Designing an antibody Fv against a DUF2255 family protein

The target is a DUF2255 family protein from Hamadaea: MLHRFTERQVCELRFRARRSGREVVLPVMYAQHDGTVVILVGRSDRKRWWRTFTRPRRVEVSLNGTACEGTGRVVRPGTPTRAVAARIYGSRFPHVRVGDDPMVVIDLDPAP

The starting Fv, with heavy (HC) and light (LC) chains each numbered sequentially: VH: QVQLQQSGPELEKPGASVKISCKASGYTSTSDFINWVKQSHGKSLEWIGLISLKTGEKSYNQKFRGKATLTVDKSSSTAYMDLLSLTSEDSAVYFCARAFYPSNKEVYWGSGTPVTVSS VL: DIELTQSPAIMSASPGEKVTMTCSASSSVPFVHWYQQKSGTSPKRWIYDTSNLASGVPGRFSGSGSGNSYSLTISSVEAEDDATYYCQQDVSFPFTFGSGTKVEIK

This is the structural model for those sequences.
Amino acid sequence: MLHRFTERQVCELRFRARRSGREVVLPVMYAQHDGTVVILVGRSDRKRWWRTFTRPRRVEVSLNGTACEGTGRVVRPGTPTRAVAARIYGSRFPHVRVGDDPMVVIDLDPAP
Amino acid sequence: QVQLQQSGPELEKPGASVKISCKASGYTSTSDFINWVKQSHGKSLEWIGLISLKTGEKSYNQKFRGKATLTVDKSSSTAYMDLLSLTSEDSAVYFCARAFYPSNKEVYWGSGTPVTVSS
Amino acid sequence: DIELTQSPAIMSASPGEKVTMTCSASSSVPFVHWYQQKSGTSPKRWIYDTSNLASGVPGRFSGSGSGNSYSLTISSVEAEDDATYYCQQDVSFPFTFGSGTKVEIK
């Protein structure tokens, strides 16, 4: 691990689905500033996983092979938090249209 | 074209309140935010907060909580800032600035509203 | 709060000189923006996302940097560049501006 790591555009999310309690594991494109991870949910009408975060939920995020815990939530267009999230994501992925697609913001716990 | 029209200069006594307006032209959307910025004479720019023209959702710089109140009239696309309990430290030029997110290219500034609080 | 410290606070330059000013962030940021403000006027977005010139900004201006350290350079100053330049971050609340660099053209 210490000899080989690469900055990656993808992190792995691990969380329990709200209704079923089943573990969900999936890769997502992400951007990050400090302890805040931002995710744009493309093709959101075809995906269900982001709906778990319509209320704040605990999530594990694997960033470059390191597991971090935090709290994820959907942020809505027209809110200050969404505005900042969209800037952070758009700066990393300048060719991606953010539009009104859902975004998930994960506030990572402080490092131990 | 995006234009911002700010209300005119204000002269007030300590303890008074003032309400500054910032009217935006054109269509508004959930990407639209009005930022408020204070510039004291000979000093840098201080961000006061921002508010959505579409939703009224807002965020404040903690330093200005209790001093500034941000509101919008959605029907007229006008943002307002109330400054409460004025002191000489509130004497400044107050700007509104319209930004669109996630776009980083364009930010449109009002001409500024000078506020003078007599000592 | 992320503090942006600009240096120098004031500088003088003659037409044709190269000038560079810096913006130091107290915490790493992915980018900064720059504004130009002339006396008695509103600030204007000058450079955005560190290095992109805003519309109408002359090519003699450039921006660079990353993390905690950013700079604005004018390759060959002209009289119209007499202004104060501010850096800004808009990635963490509260949004903050640098203290400013006043450029005086002789």
């Amino acid at each position: 691990m210490l000899h080989r790591f690469t900055e990656r555009q993808v992190c792995e999310l691990r969380f329990r689905a709200r209704r079923s309690g089943r573990e969900v594991v999936l890769p997502v494109m992400y951007a990050q500033h400090d302890g805040t991870v931002v995710i744009l949910v493309g093709r959101s009408d075809r995906k269900r996983w982001w709906r778990t975060f319509t209320r704040p939920r605990r999530v594990e995020v694997s960033l470059n092979g390191t597991a971090c815990e935090g709290t994820g939530r959907v942020v809505r267009p027209g809110t200050p938090t969404r505005a900042v999230a969209a800037r952070i994501y758009g700066s990393r992925f300048p060719h991606v249209r953010v539009g009104d697609d859902p975004m998930v913001v994960i506030d990572l716990d402080p490092a131990p | 074209q995006v234009q911002l029209q700010q209300s005119g200069p204000e002269l007030e006594k300590p303890g008074a309140s003032v309400k500054i307006s910032c009217k935006a032209s054109g269509y508004t959307s959930t990407s639209d935010f009005i930022n408020w910025v204070k510039q004291s004479h000979g000093k840098s720019l201080e961000w006061i907060g921002l508010i959505s023209l579409k939703t009224g959702e807002k965020s404040y710089n903690q330093k200005f909580r209790g001093k500034a109140t941000l509101t919008v009239d959605k029907s007229s696309s006008t943002a307002y800032m109330d400054l409460l309990s004025l002191t000489s430290e509130d004497s400044a030029v107050y700007f509104c600035a319209r930004a669109f997110y996630p776009s980083n290219k364009e930010v449109y500034w009002g001409s500024g509203t000078p506020v003078t609080v007599s000592s | 709060d992320i503090e942006l410290t600009q240096s120098p606070a004031i500088m003088s330059a003659s037409p044709g000189e190269k000038v560079t000013m810096t913006c130091s962030a107290s915490s790493s940021v992915p980018f900064v923006h720059w504004y130009q403000q002339k006396s008695g006027t509103s600030p204007k977005r000058w450079i955005y996302d560190t290095s992109n010139l805003a519309s109408g900004v002359p090519g003699r201006f450039s921006g660079s940097g990353s993390g905690n350290s950013y700079s604005l350079t004018i390759s060959s100053v002209e009289a119209e560049d007499d202004a104060t330049y501010y850096c800004q971050q808009d990635v963490s609340f509260p949004f903050t501006f640098g203290s400013g660099t006043k450029v005086e053209i002789k």

Every structure and every change in binding described here is predicted, not measured.

When it comes to the first trial, HC p.Thr30Val + HC p.Glu57Thr, predicted binding gets much worse. In the starting design, our parent, HC Thr30 in CDR-H1 rests on the target's Pro77 and Gly78, with a backbone hydrogen bond to the latter. HC Glu57 in CDR-H2 lies against Gly78 and Thr79 of the same target loop. The variant cannot be placed reliably, so neither substitution can be singled out.

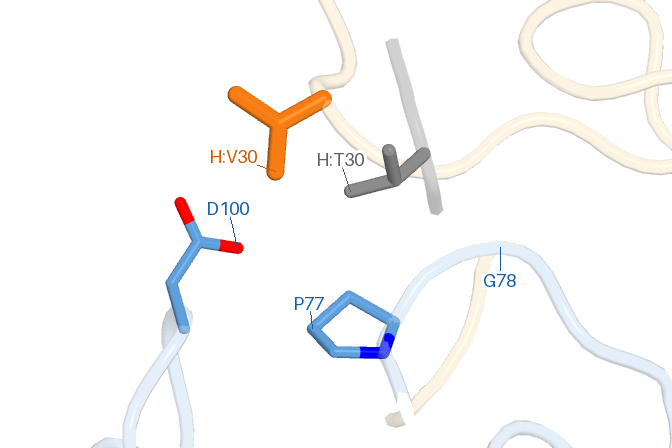
HC p.Thr30Val overlaid on the parent's pose near target Pro77, Gly78 and Asp100, with the old side chain gray, the new one orange and the target blue. These views use one predicted model apiece and draw its polar contacts as dashes; a bond that most other predictions lack is treated as absent in the text.

Under HC p.Leu50Lys + LC p.Asp90Asn, computed affinity goes down sharply. HC Leu50 in CDR-H2 normally meets target Pro80, while LC Asp90 in CDR-L3 grazes target Val84 and Arg87. Putting a charge against a proline ring and removing one near an arginine could both be costly, but no dependable pose emerges to confirm it.

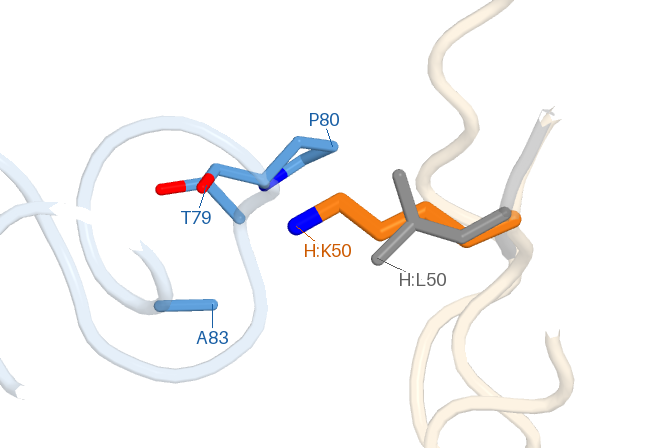
HC p.Leu50Lys overlaid on the parent's pose beside target Thr79, Pro80 and Ala83.

With HC p.Phe33Ile + HC p.Tyr101His, the modelled complex seems far more loosely bound. The parent's HC Phe33 in CDR-H1 covers target Gly78, Thr79, Pro80 and Ala83, where a loop enters a helix. HC Tyr101 in CDR-H3 continues along that helix over Ala83 and Arg87. Smaller side chains may cover this surface poorly, though the variant's position is too uncertain to tell.

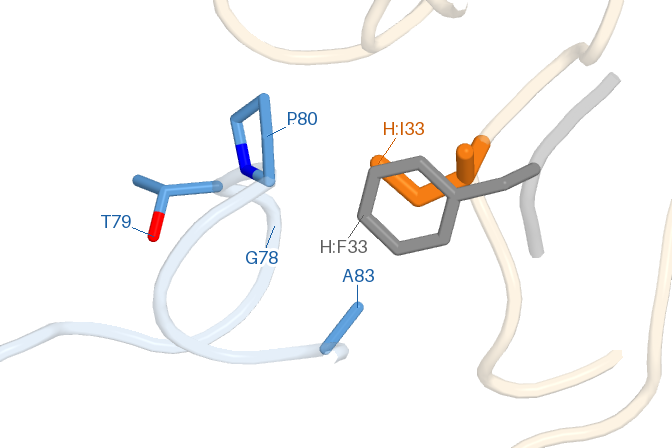
HC p.Phe33Ile with target Gly78, Thr79, Pro80 and Ala83.

Following HC p.Ser59Val + LC p.Val91Gln, the target is expected to be bound less well than by the parent. HC Val59 in CDR-H2 touches target Pro80 just as serine does. In CDR-L3, LC Gln91 keeps valine's contact with target His33 but loses Ile88, and HC Glu57 slips off target Gly78. A polar amide is plausibly a poor partner for the greasy isoleucine.

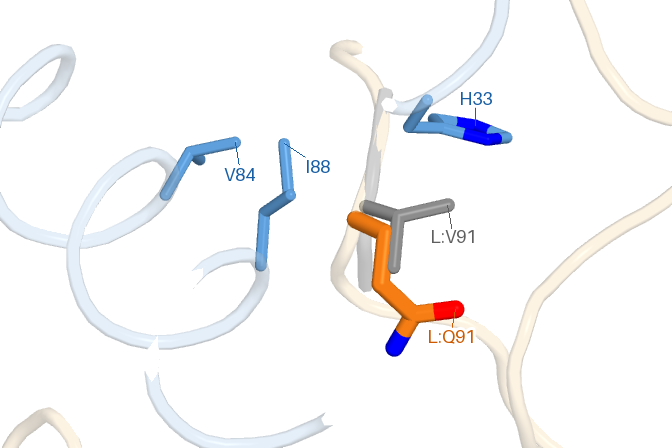
LC p.Val91Gln with target His33, Val84 and Ile88.

The predicted outcome of HC p.Ser52Asn + HC p.Tyr101Leu is a loss of binding. HC Leu101 still meets target Ala83 but gives up tyrosine's contact with Arg87. In CDR-H2, HC Asn52 presses on target Gly78, which serine only brushes. Meanwhile HC Thr30 loses its hold on that loop, backbone hydrogen bond included, so the new contact may come at a neighbor's expense.

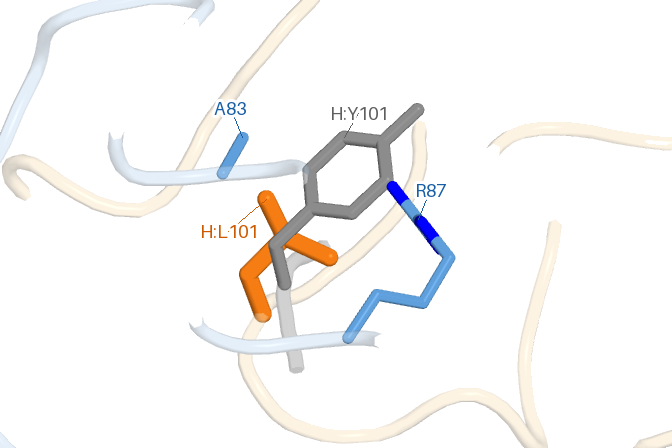
HC p.Tyr101Leu with target Ala83 and Arg87.

As for HC p.Thr30Pro + HC p.Pro102Tyr, computed binding gets worse. HC Pro30 retains target Pro77 and the backbone bond to Gly78, but no longer nestles against that glycine. In CDR-H3, HC Pro102 fits against target Ala86 and Val98, whereas tyrosine finds no stable partner. New contacts from HC Asn104 to the backbone of target Arg87, and from LC Asp49 to target Ser91, apparently do not compensate.

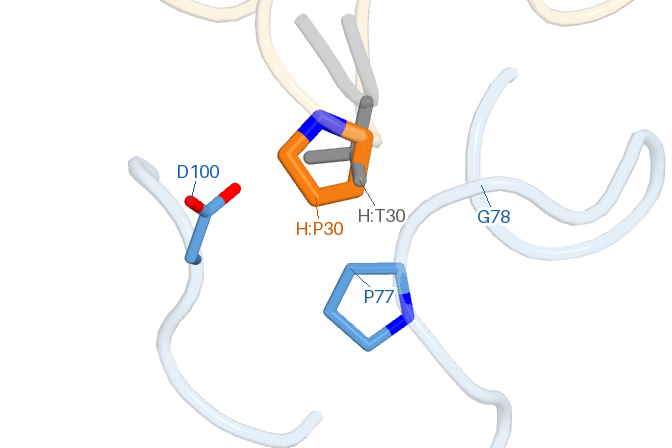
HC p.Thr30Pro with target Pro77, Gly78 and Asp100.

Under HC p.Glu57Asp + HC p.Asn104Gln, predicted affinity holds about steady. The shorter HC Asp57 keeps target Thr79 and lets go of Gly78. HC Gln104 in CDR-H3 lies against target Arg87 as asparagine does. Both substitutions preserve the chemistry while changing the length by one carbon, which these positions seem to tolerate. The parent stays.

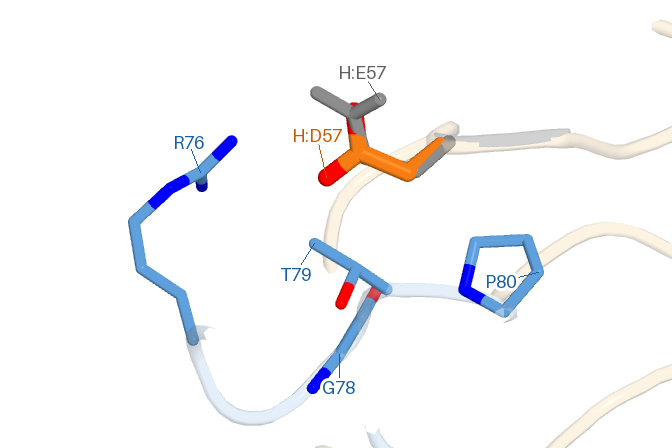
HC p.Glu57Asp with target Arg76, Gly78, Thr79 and Pro80.

With HC p.Ser59Leu + HC p.Pro102Leu, the modelled complex seems much more loosely bound. HC Leu59 still meets target Pro80, gaining no new partner for its bulk. HC Leu102 keeps target Val98 but trades Ala86 for Gly99. Proline restricts the backbone as well as supplying a compact nonpolar surface, so replacing it may also unsettle CDR-H3.

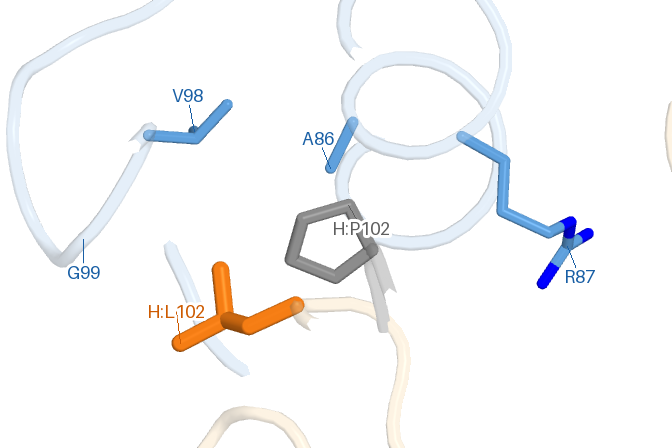
HC p.Pro102Leu with target Ala86, Arg87, Val98 and Gly99.

Following HC p.Tyr101Trp + LC p.Asp90Glu, the target is predicted to be bound far less well than by the parent. The longer LC Glu90 reaches target Arg87 and forms a salt bridge, and LC Asp49 picks up target Ser91. However, HC Trp101 leaves target Ala83 to lie on Arg87 and Val98, while HC Thr30 loses its packing against target Gly78. An attractive charge pair does not guarantee a better fit overall.

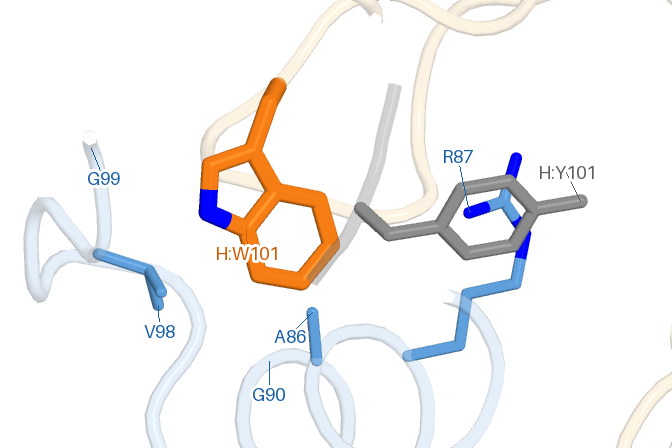
HC p.Tyr101Trp, with the parent superimposed, near target Ala86, Arg87 and Val98.

The computed outcome of HC p.Ser52Gln + HC p.Ser103Asp is a loss of binding. HC Asp103 in CDR-H3 only skims target Arg87, like the serine it replaces. HC Gln52 leans on target Gly78, while HC Thr30 loses target Pro77 and its backbone bond, and HC Thr55 stops packing against the glycine. This echoes HC Asn52, suggesting that larger side chains crowd the spot.

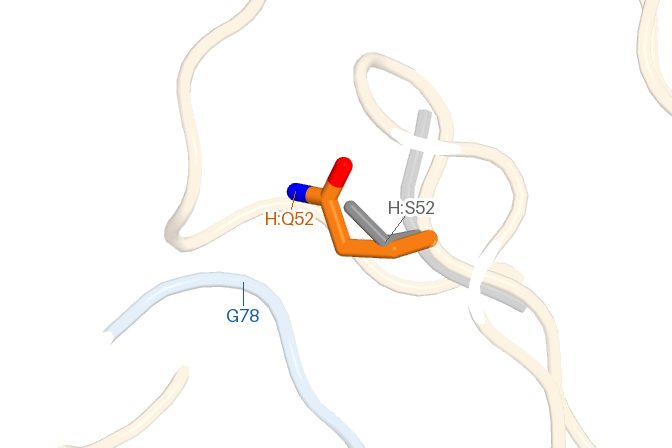
HC p.Ser52Gln with target Gly78.

When it comes to HC p.Ser52Trp + LC p.Phe31Lys, predicted binding gets worse. The Fv adopts a different pose, in which HC Trp52 has no lasting target contact. LC Phe31 in CDR-L1 originally rests on target Ser91. Its lysine replacement instead pairs with target Glu23, close to the like-charged Arg14. Either substitution could be behind the move.

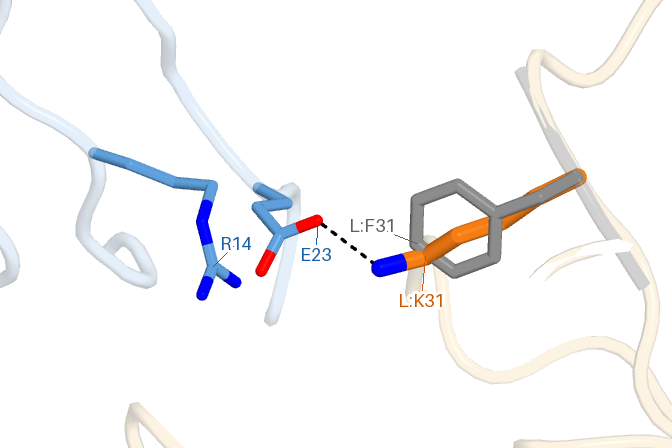
LC p.Phe31Lys, with the parent superimposed, near target Arg14 and Glu23.

Under HC p.Phe33His + HC p.Asn104Arg, expected affinity goes down steeply. Histidine offers a smaller, more polar ring where HC Phe33 covers the target from Gly78 to Pro80 and at Ala83. HC Arg104 puts a positive charge at a position that adjoins target Arg87. Both are plausible liabilities, but without a trustworthy pose they remain guesses.

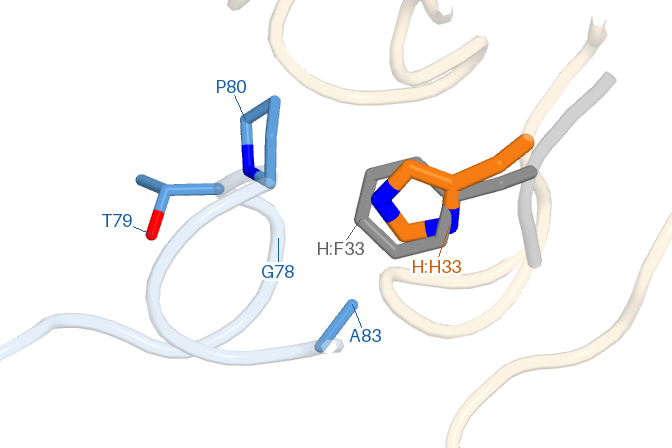
HC p.Phe33His with target Gly78, Thr79, Pro80 and Ala83.

With HC p.Pro102Leu + LC p.Phe95Asn, the modelled complex seems far more loosely bound. HC Leu102 again swaps target Ala86 for Gly99. In CDR-L3, the small, polar LC Asn95 abandons target Val84, which phenylalanine covers, and HC Thr30 loosens against target Gly78. Other binder residues gain contacts with target Arg87, Ile88 and Ser91, but these seem not to replace the lost nonpolar packing.

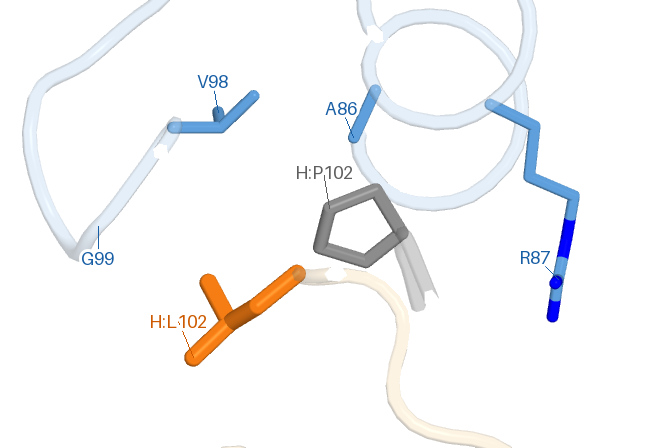
HC p.Pro102Leu with target Ala86, Arg87, Val98 and Gly99.

Following LC p.Ser27Ile + LC p.Val91Ile, the target is predicted to be bound better than by the parent. LC Ile27 in CDR-L1 reaches target Asp34, where serine has no regular partner. LC Ile91 keeps target His33 and Ile88 and adds Arg87, suggesting room for one more nonpolar carbon. LC Pro30 also gains target Ser91, although HC Glu57 leaves target Gly78. The two substitutions share the credit, and this variant becomes the parent.

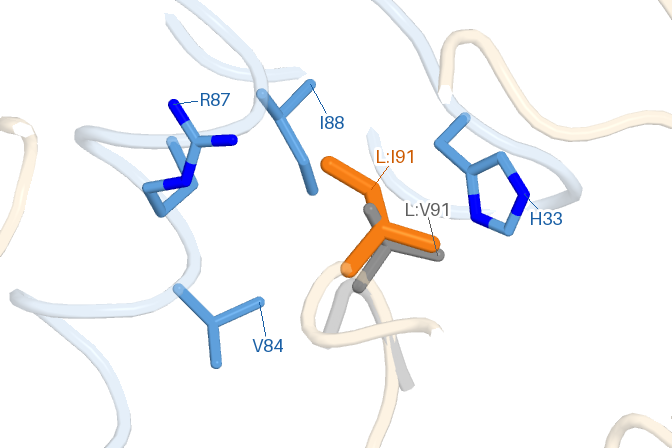
LC p.Val91Ile with target His33, Val84, Arg87 and Ile88.

The predicted outcome of HC p.Asn104Pro + LC p.Phe31Val is an improvement in binding. Both positions draw back from target Arg87: HC Pro104 hardly meets it, and LC Val31 keeps only target Ser91. LC His33 now hydrogen-bonds to that arginine and LC Asp90 settles against it, so the pair may free it for better partners. HC Pro102 loses a backbone bond to the same arginine, and LC Ile91 loses target Ile88. Both substitutions pass into the new parent.

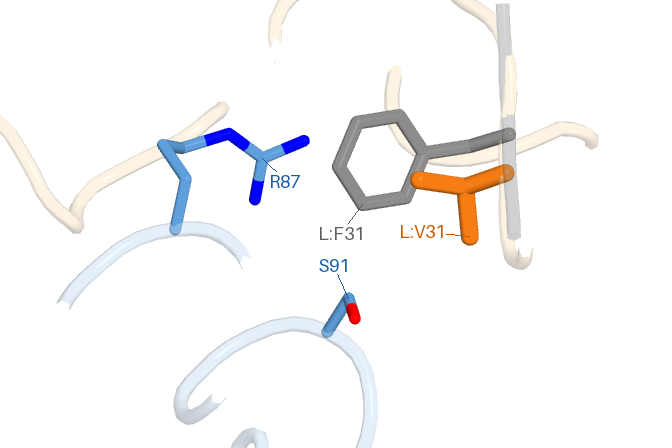
LC p.Phe31Val with target Arg87 and Ser91.

As for LC p.Ile27Asp + LC p.Ile91Gln, computed binding gets much worse. In the current parent, LC Ile91 sits against target His33 and LC Ile27 just brushes it. The variant docks differently, with LC Asp27 making no consistent contact and LC Gln91 only grazing target Arg76 and Thr79. As in the earlier glutamine trial, LC position 91 appears to prefer a nonpolar side chain.

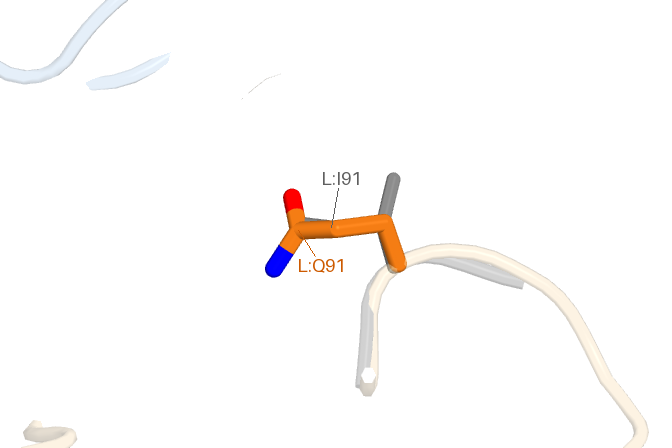
LC p.Ile91Gln, with the parent superimposed and no target residue near enough to draw.

Under HC p.Leu50Phe + LC p.Pro30Leu, predicted affinity goes down sharply. HC Phe50 stays on target Pro80. LC Leu30 extends proline's contact with target Ser91 to His33, Arg87 and Ile88, and other binder residues gain contacts too. Yet HC Thr30 comes off target Pro77 and Gly78, losing its backbone bond. The added bulk may shift the Fv away from that loop.

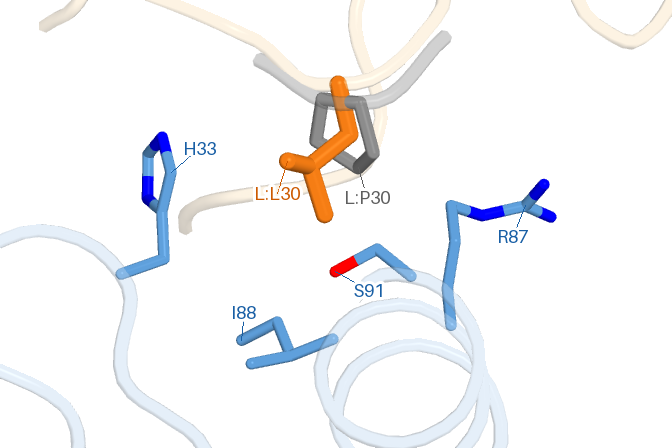
LC p.Pro30Leu, with the parent superimposed, near target His33, Arg87, Ile88 and Ser91.

With HC p.Tyr101Arg + LC p.Asp49Glu, the modelled complex seems much more loosely bound. LC Glu49 in CDR-L2 preserves aspartate's salt bridge to target Arg87, and LC Ile91 regains target Ile88. But HC Arg101 holds neither of tyrosine's target partners, Ala83 and Arg87. HC Pro102 also loses target Ala86 and Val98, and HC Thr30 packs less closely on the target loop. The contacts point toward HC position 101, though no trial isolates it.

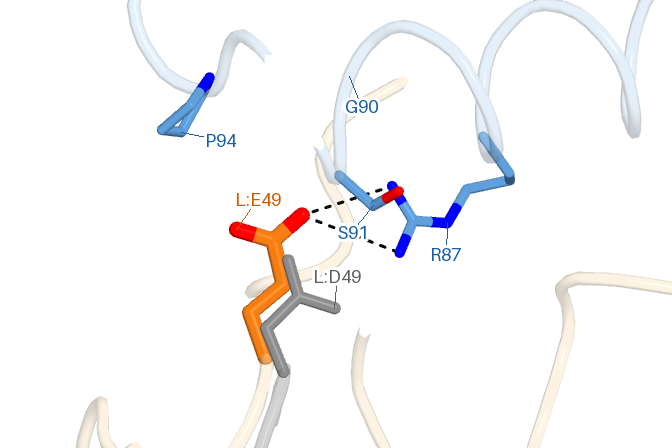
LC p.Asp49Glu with target Arg87, Gly90, Ser91 and Pro94.

The best design overall carries HC p.Asn104Pro + LC p.Ser27Ile + LC p.Phe31Val + LC p.Val91Ile. It is predicted to bind better than the starting Fv, with a confidently modelled interface.

Its sequence is: VH: QVQLQQSGPELEKPGASVKISCKASGYTSTSDFINWVKQSHGKSLEWIGLISLKTGEKSYNQKFRGKATLTVDKSSSTAYMDLLSLTSEDSAVYFCARAFYPSPKEVYWGSGTPVTVSS VL: DIELTQSPAIMSASPGEKVTMTCSASISVPVVHWYQQKSGTSPKRWIYDTSNLASGVPGRFSGSGSGNSYSLTISSVEAEDDATYYCQQDISFPFTFGSGTKVEIK

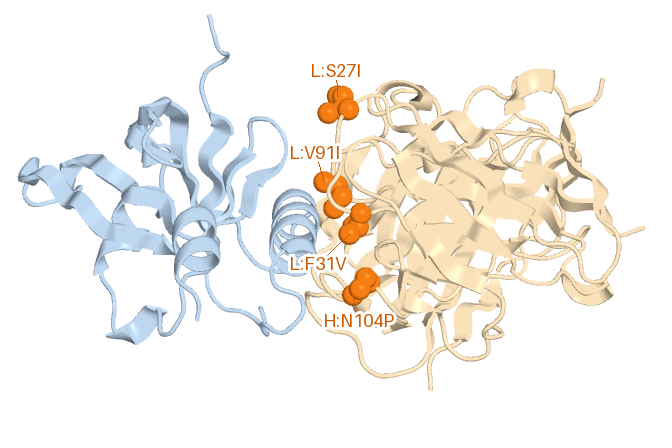
The final complex, with the target pale blue, the binder pale orange and the side chains that differ from the start shown as orange spheres.

What does this target want from a binder? Substitutions are tested only in pairs, so preferences at single positions are inferences. On the target's Pro77 to Thr79 loop, the predictions favor hydrogen bonds from HC Thr30 and HC Thr55 to the Gly78 backbone, with a small serine at HC position 52. Along the target helix, they favor close nonpolar coverage: HC Phe33 and HC Leu50 at Pro80, LC Phe93 and LC Phe95 at Val84, HC Tyr101 across Ala83 and Arg87, and the compact HC Pro102 against Ala86 and nearby Val98.

Around target Arg87, the predictions favor salt bridges from LC Asp49 and LC Asp90 and a hydrogen bond from LC His33, with modest side chains such as HC Pro104 and LC Val31 leaving room. Beside target His33, they favor a branched nonpolar residue at LC position 91. They argue against extra bulk at HC positions 52 and 102, replacing HC Phe33 or HC Tyr101, adding positive charge near target Arg87, and gaining contacts elsewhere at the cost of the hold on the target's Gly78 loop.